Mutating an antibody against a bacterial cupin protein

The starting design is an antibody Fv whose heavy and light loops rest on strands and loops of a bacterial cupin type-2 domain-containing protein.

Target: MKKCVDYFKEAEFLEEALNKVTHIKTEELGSDVYYFKSGQVLDFHRHKSDQIFFVLKGEGTFYLEDQDGNTEQYDVRPGFSMLAPKTVWHKLVNTGSDELIAVQVTYLPTDLEQKK

Starting design: VH: DVQLQESGPSLVKPSQTLSLTCSVTGDSITSSPWSWIRKFPGNRLEYMGYVDYDGDTSYNPSLKSRISITRDTSKNQYYLDLNSVTTEDTATYYCANNLGFYWGQGTLVTVSA VL: DIVLTQSPATLSVTPGNSVSLSCRASQSVSKELHWYQQKSHESPRLLIKFASQSVSGIPSRFSGSGSGTDFTLSINSVETEDFGMYFCQQTFTRRKTFGGGTKLEIK

Folding the sequences together gives this model.
Amino acid sequence: MKKCVDYFKEAEFLEEALNKVTHIKTEELGSDVYYFKSGQVLDFHRHKSDQIFFVLKGEGTFYLEDQDGNTEQYDVRPGFSMLAPKTVWHKLVNTGSDELIAVQVTYLPTDLEQKK
Amino acid sequence: DVQLQESGPSLVKPSQTLSLTCSVTGDSITSSPWSWIRKFPGNRLEYMGYVDYDGDTSYNPSLKSRISITRDTSKNQYYLDLNSVTTEDTATYYCANNLGFYWGQGTLVTVSA
Amino acid sequence: DIVLTQSPATLSVTPGNSVSLSCRASQSVSKELHWYQQKSHESPRLLIKFASQSVSGIPSRFSGSGSGTDFTLSINSVETEDFGMYFCQQTFTRRKTFGGGTKLEIK
Repeated sequence: MKKCVDYFKEAEFLEEALNKVTHIKTEELGSDVYYFKSGQVLDFHRHKSDQIFFVLKGEGTFYLEDQDGNTEQYDVRPGFSMLAPKTVWHKLVNTGSDELIAVQVTYLPTDLEQKK
Repeated sequence: DVQLQESGPSLVKPSQTLSLTCSVTGDSITSSPWSWIRKFPGNRLEYMGYVDYDGDTSYNPSLKSRISITRDTSKNQYYLDLNSVTTEDTATYYCANNLGFYWGQGTLVTVSA
Repeated sequence: DIVLTQSPATLSVTPGNSVSLSCRASQSVSKELHWYQQKSHESPRLLIKFASQSVSGIPSRFSGSGSGTDFTLSINSVETEDFGMYFCQQTFTRRKTFGGGTKLEIK
């Protein structure tokens, strides 16, 4: 397990979809980095745990949606931090013309999936 | 090179459960949300719901509790179960990634006695 | 739900002419509107994403414009292979919705 990561040096962007990479994970903390080409989307989803996102490079739009369909929208850029509250749907879109890099940190467990 | 392929019965009797499988190749089903969409006679498209990165689901309220979308990550497949079907559920059923950028070829399911 | 209203319902055109198809949203969807072509017995084919972004493999005669509530798909110099159904879709909200479609047919 890596204890120090250079997200710019490790960056890898995919043609078909965003690239989600887990470099750092413990029993209690998870961290994923997301690499987006222009127009790529981390589509609406939610978790049991709060998550905080940080924008490292590029421009995007961050969305929240509650159970009643009410939405919030934030245009984000490097230096922004975004809260995805537990159980609230969230989406992040690379709305810029260049690459977007965002990292998220959360406490575990986040998954609701059970083995089939 | 993401490819999706629907499979399942083409004929279902009223009151039964419609069950379909979508097989995904070229990507892991945990890397994207995946949806079911249907097209009725008359060309109306209806978004039915999706399963997300972690296996959580979101459904069109018009389907109430009749719909269930599940997945098996070891087979790279996800599934549609639609309970208590009527002739009004006759449609072409598509699997797609949730953004709608990749679609299966569709499978016609007819509900009749 | 966000309602997408497409007009006209049917558009008759002679090949070689240019056309515009309209999609109007009941509330702002920003630029999260996408255009699809569907021919008989085929799955939908993505033409334009995010209102105006080109899609690899789609002829340049297809272009899109608009933001908020009013969106247009333009086809410059329609070819015989372009006849079929055209749908818009919004992905702004979690419950994604489709327009009712425009049928493009030979005049």

The heavy chain lies along target residues 41 to 47, while the light chain reaches Tyr63, Glu65, Trp89 and Lys91. Antibody residues are always marked heavy or light, and unmarked residues are the target's. Numbering is sequential along each chain. The structures and binding effects here may be plausible, but all are computed and none measured. Each step mutates the incumbent, the best design so far, and is compared with it.

1. What happens with heavy D54G and light F92W? Heavy Asp54 hydrogen-bonds to His47 but sits near the similarly charged Asp111, and light Phe92 rests on Tyr63.

Prediction: The pair is computed to be highly unfavorable, and no reliable binding mode emerges. Glycine cannot supply the side-chain hydrogen bond, and tryptophan may be too bulky, but their effects cannot be separated.

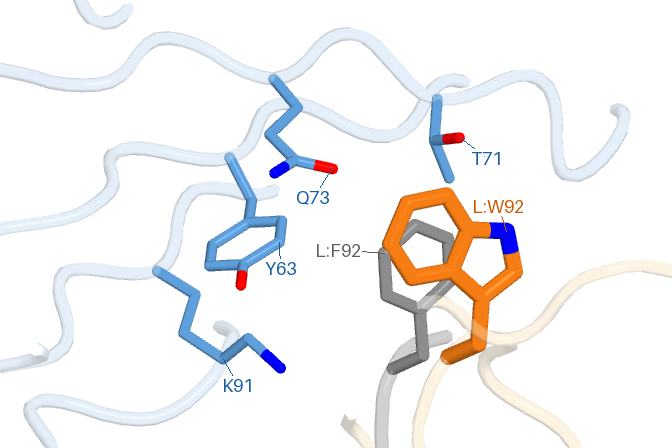
Light F92W overlaid on the earlier pose near Tyr63 and Thr71, with the old side chain gray, the new orange and target residues blue. The close-ups each come from a single predicted structure, whose polar contacts are dashed; the discussion ignores those that don't recur across predictions.

2. How do heavy N98L and light R94K fare? Heavy Asn98 hydrogen-bonds to Asp43. Light Arg94 lies against Phe44 and Trp89, holding Glu65 through a salt bridge and a backbone hydrogen bond.

Prediction: A large predicted loss follows, with the placement uncertain. Leucine has no polar group for Asp43. Lysine keeps the charge but lacks arginine's flat guanidinium, which may matter beside aromatic rings.

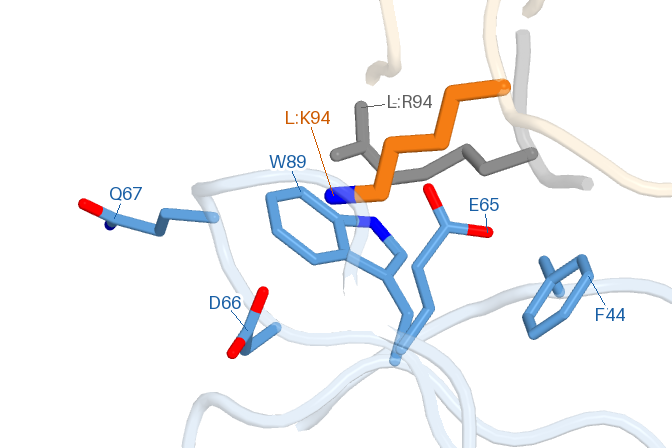
Light R94K overlaid on the earlier pose, near Phe44, Glu65 and Trp89.

3. What of heavy D54N, heavy Y102H and light R94V? These replace the partner of His47, a tyrosine grazing Glu16, and the arginine paired with Glu65.

Prediction: This variant is expected to be a much weaker binder, with no dependable pose. Valine cannot form the salt bridge, a plausible cause, though the other mutations may contribute.

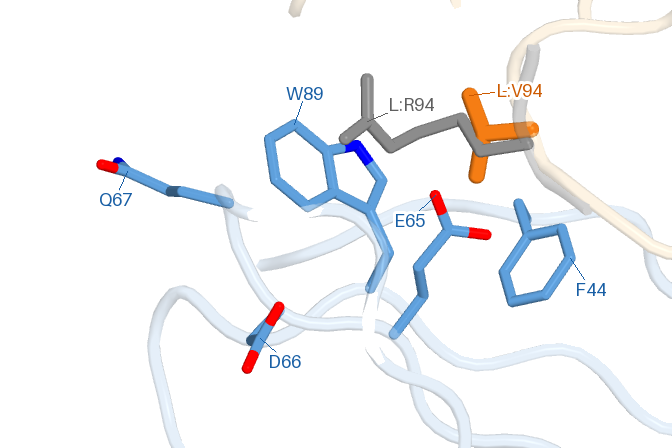
Light R94V overlaid on the earlier pose, beside Phe44, Glu65 and Trp89.

4. Suppose we combine heavy Y50D, heavy Y102R and light F50P? Heavy Tyr50 hydrogen-bonds to the Phe44 backbone, heavy Tyr102 brushes Glu16, and light Phe50 covers Gly39 and Val41.

Prediction: The set is predicted to be strongly deleterious, leaving the complex ill defined. Removing three aromatic rings and introducing an acid near Asp43 could both hurt.

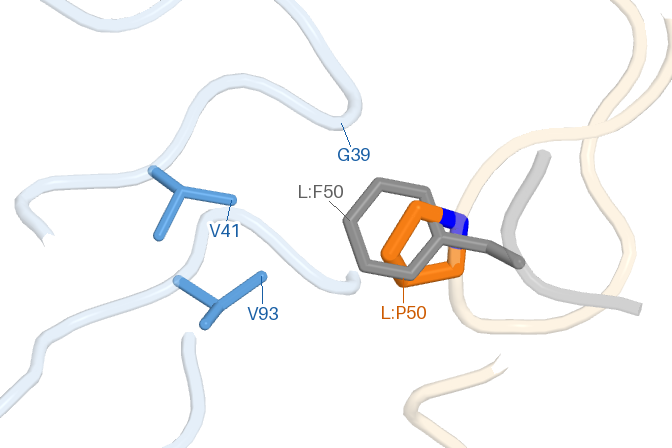
Light F50P near Gly39, Val41 and Val93.

5. What do heavy D54E and G100N bring? Heavy Asp54 bonds to His47 close to Asp111, while heavy Gly100 has no lasting contact.

Prediction: They bring a predicted gain, and the variant becomes the incumbent. Heavy Glu54 packs against His47 and Asp111, and heavy Asn100 hydrogen-bonds to the Glu16 backbone. The added reach of either may outweigh two lost contacts, heavy Asn98 with Asp43 and light Phe50 with Gly39.

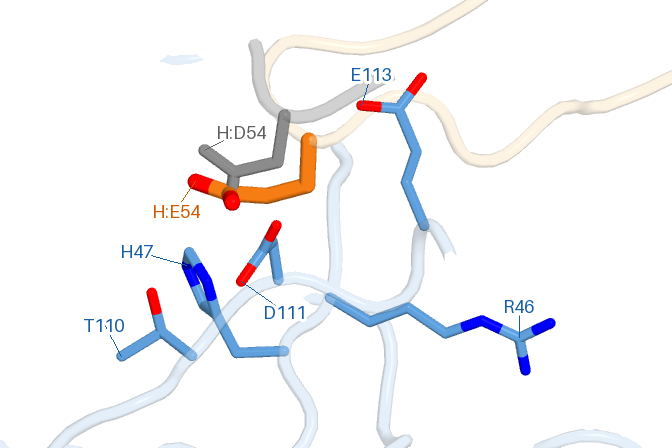
Heavy D54E near His47, Thr110 and Asp111.

6. Where do heavy E54D, heavy L99D and light K96R lead? Heavy Glu54 leans on His47 and Asp111, heavy Leu99 on Val41 and Asp43, and light Lys96 forms a salt bridge with Asp43.

Prediction: The result is inferior by the score. Light Arg96 keeps the bridge and heavy Asp54 regains its bond to His47. However, heavy Asp99 now sits near Asp43 and heavy Asp54 near Asp111, so repulsion between acids is a likely cost.

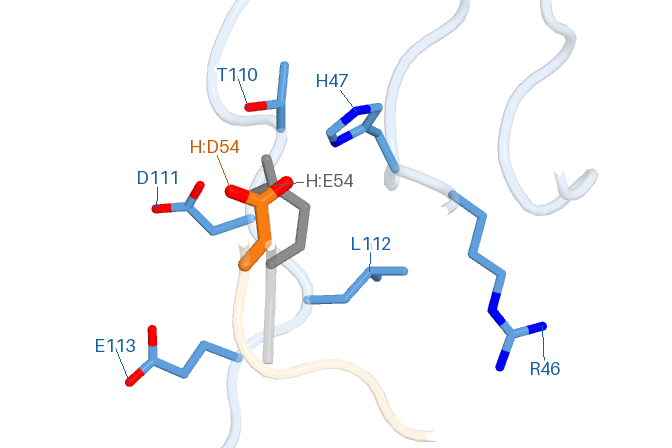
Heavy E54D beside His47 and Asp111.

7. What follows from heavy D52N and S58P? Heavy Asp52 rests against His45, and heavy Ser58 just reaches Trp89.

Prediction: The combination is computed to be very unfavorable, and no trustworthy arrangement appears. These modest contacts do not explain it, though proline might distort the loop's backbone.

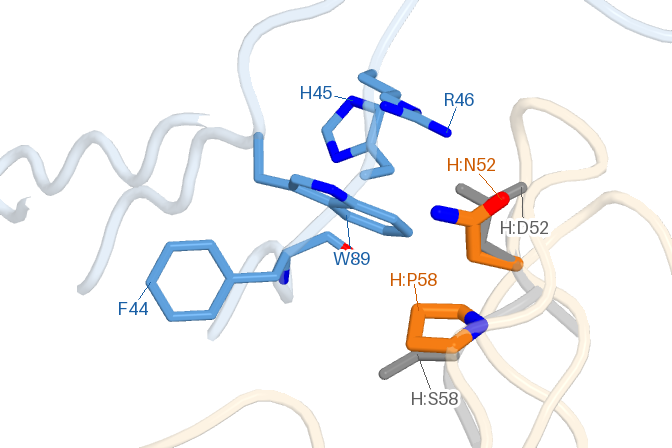
Heavy D52N and S58P overlaid on the earlier pose, near His45 and Trp89.

8. How about heavy P33N with light Q53M? Heavy Pro33 only skims Asp43, and light Gln53 has no consistent partner.

Prediction: The pair is predicted to be beneficial and is carried forward. Heavy Asn33 packs on Asp43 and hydrogen-bonds to the Phe44 backbone, while light Met53 settles on Gly39 and Thr95. Light Ser30 also gains a bond to Gln73. Both mutations put underused positions to work, which probably offsets a few contacts lost elsewhere.

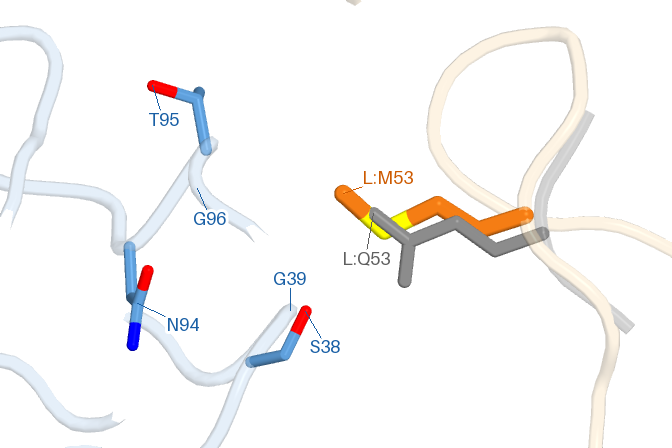
Light Q53M near Gly39 and Thr95, with the old binder overlaid on the new pose.

9. What is the effect of heavy Y53S and Y102P? Heavy Tyr53 lies on Leu42 and His45 and bonds to the Asp43 backbone. Heavy Tyr102 now packs against Glu16 and hydrogen-bonds to it.

Prediction: The change is predicted to be roughly neutral, so the incumbent stays. Neither replacement keeps a steady contact. Heavy Phe101 picks up Glu16 and light Phe50 picks up Val41, perhaps compensating, but the contacts hardly explain such tolerance.

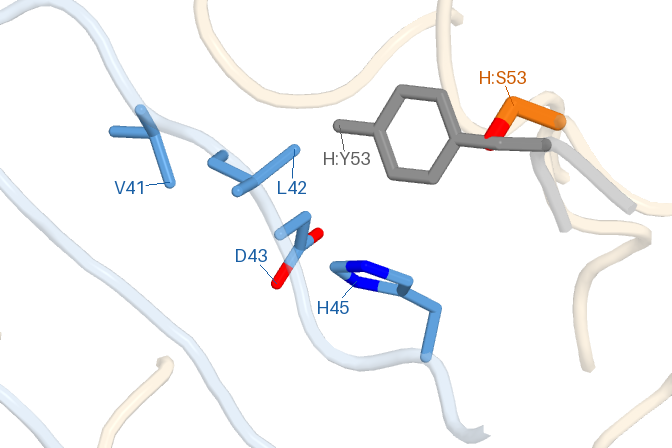
Heavy Y53S near Leu42, Asp43 and His45.

10. What comes of heavy Y50H and N98Y? Heavy Tyr50 bonds to the Phe44 backbone, and heavy Asn98 now makes only glancing contact with Ala17 and Asp43.

Prediction: A much weaker binder is expected, without a settled pose. Histidine may be too short to reach that backbone, or the new tyrosine may crowd the interface.

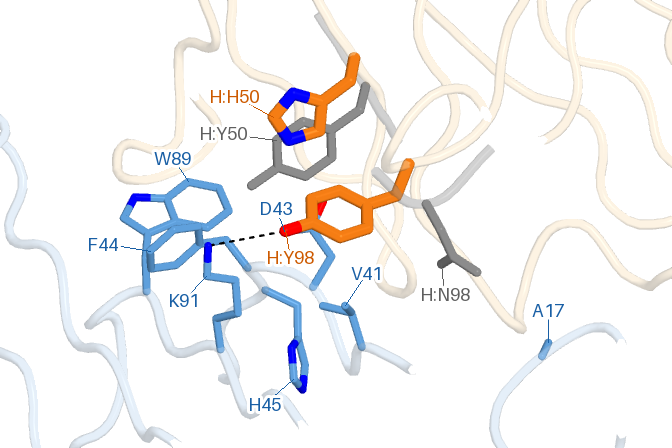
Heavy N98Y and Y50H around Ala17, Asp43 and Phe44.

11. And heavy G55H with light R94L? Heavy Gly55 has no regular contact, whereas light Arg94 engages Phe44, Glu65 and Trp89.

Prediction: The predicted loss is large. Light Leu94 preserves the aromatic packing and the backbone bond to Glu65, but not the salt bridge, suggesting that hydrophobic contact alone is insufficient here. Heavy His55 finds no partner and could also strain a loop suited to glycine.

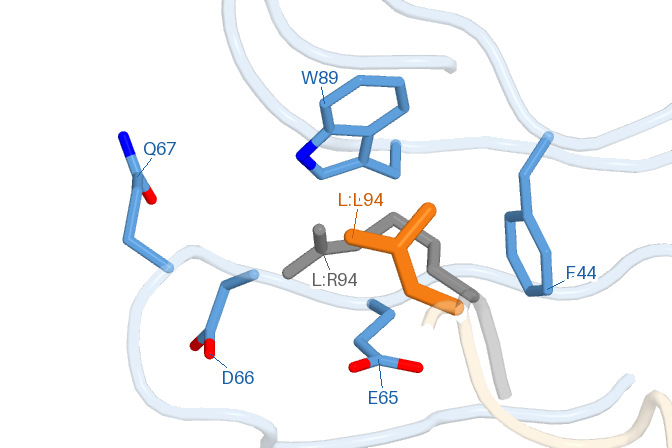
Light R94L among Phe44, Glu65 and Trp89.

12. How does the design respond to heavy E54D and D56N? Heavy Glu54 packs on His47 near Asp111. Heavy Asp56 forms a salt bridge with Arg46 and touches Leu112.

Prediction: The mutations are computed to be unfavorable. Heavy Asp54 scarcely reaches its neighbors. Heavy Asn56 still packs on Leu112 but trades the salt bridge for a hydrogen bond to the Arg46 backbone. Shorter reach and lost charge pairing are both plausible causes.

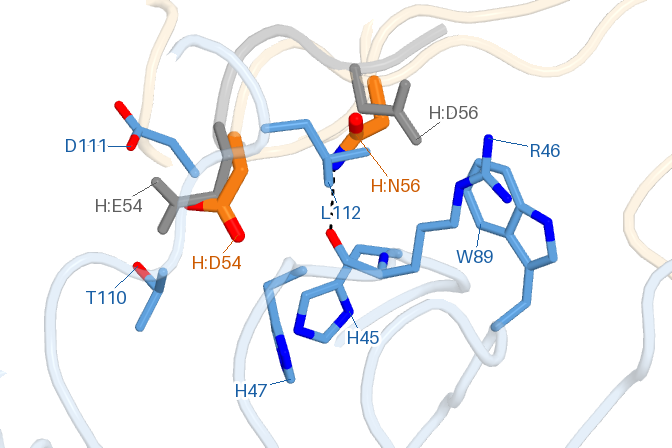
Heavy E54D and D56N near Arg46, His47 and Leu112.

13. What about heavy N33P and light T91I? Heavy Asn33 contacts Asp43 and the Phe44 backbone, while light Thr91 bonds to Lys91 through its own backbone.

Prediction: This variant is inferior by the score. Light Ile91 retains the bond, but heavy Pro33 has no steady contact, and the light chain loses touch with Thr71, Gln73 and Thr95. That is consistent with a useful role for heavy Asn33, without isolating it.

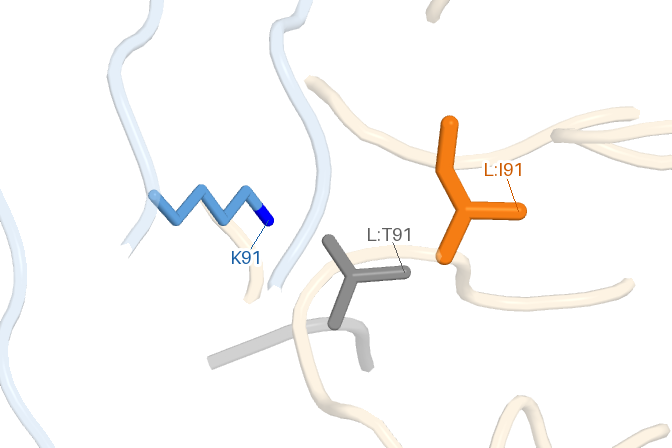
Light T91I next to Lys91.

14. What results from heavy Y50I and Y102R? The first tyrosine hydrogen-bonds to the Phe44 backbone, the second to Glu16.

Prediction: They are predicted to be deleterious. Heavy Arg102 makes a salt bridge with Glu16, but heavy Ile50 merely grazes Asp43. The new ion pair apparently fails to repay the lost backbone bond.

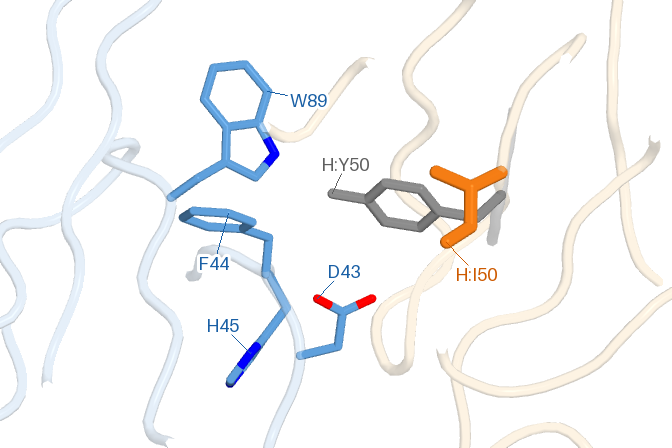
Heavy Y50I near Asp43, Phe44 and His45.

15. How do heavy L99S, light V29I and light K96R compare? Heavy Leu99 rests on Val41, light Val29 has no stable contact, and light Lys96 pairs with Asp43.

Prediction: The variant is expected to be a stronger binder and replaces the incumbent. Heavy Ser99 only brushes Val41 and Asp43, light Ile29 stays off the target, and light Arg96 keeps the salt bridge. Light Phe50 gains packing on Val41, and heavy Asn100 on Ala17. Neutral serine may suit the vicinity of Asp43 better than the aspartate of step 6, but no single mutation can be credited.

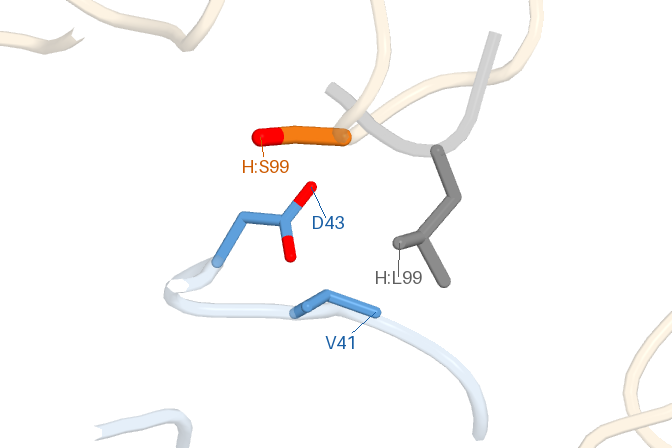
Heavy L99S near Val41 and Asp43.

The best design overall comes from step 15. It carries heavy P33N, D54E, L99S and G100N with light V29I, Q53M and K96R, and it is predicted to bind far better than the start, with a confidently modelled interface.

Final design: VH: DVQLQESGPSLVKPSQTLSLTCSVTGDSITSSNWSWIRKFPGNRLEYMGYVDYEGDTSYNPSLKSRISITRDTSKNQYYLDLNSVTTEDTATYYCANNSNFYWGQGTLVTVSA VL: DIVLTQSPATLSVTPGNSVSLSCRASQSISKELHWYQQKSHESPRLLIKFASMSVSGIPSRFSGSGSGTDFTLSINSVETEDFGMYFCQQTFTRRRTFGGGTKLEIK

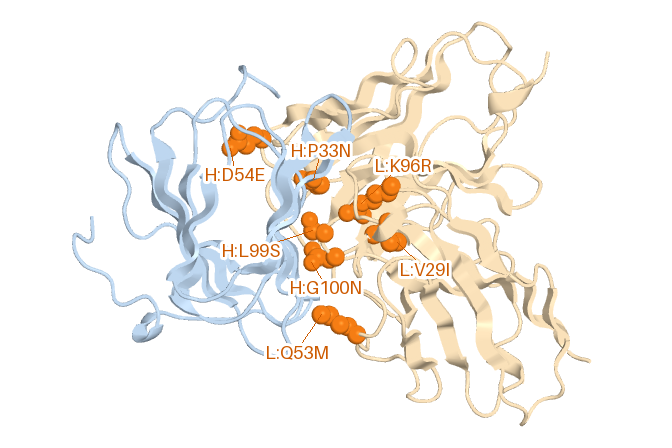
The whole final complex, with the target pale blue, the binder pale orange and side chains that differ from the start as orange spheres.

What does this target want? Since mutations always came in groups, each preference is an inference. The predictions favor complementary charges: light Arg94 for Glu65, light Arg96 or Lys96 for Asp43, heavy Asp56 for Arg46, and light Glu32 for Lys91. They also favor hydrogen bonds to the Phe44 backbone from heavy Tyr50 and Asn33, and the longer heavy Glu54 reaching His47 and Thr110.

Nonpolar packing completes the predicted interface, with light Phe50 and Met53 over Gly39, Val41, Val93 and Thr95, and light Phe92 on Tyr63 and Thr71. Heavy Asn100 and a small, neutral heavy Ser99 fit alongside, while heavy Tyr53 and Tyr102 appear replaceable.

The predictions argue against replacing light Arg94 or heavy Tyr50, since every variant that did so lost ground. They also discourage an acid at heavy 99, bulky hydrophobic residues at heavy 98, and proline at heavy 33, heavy 58 or light 50.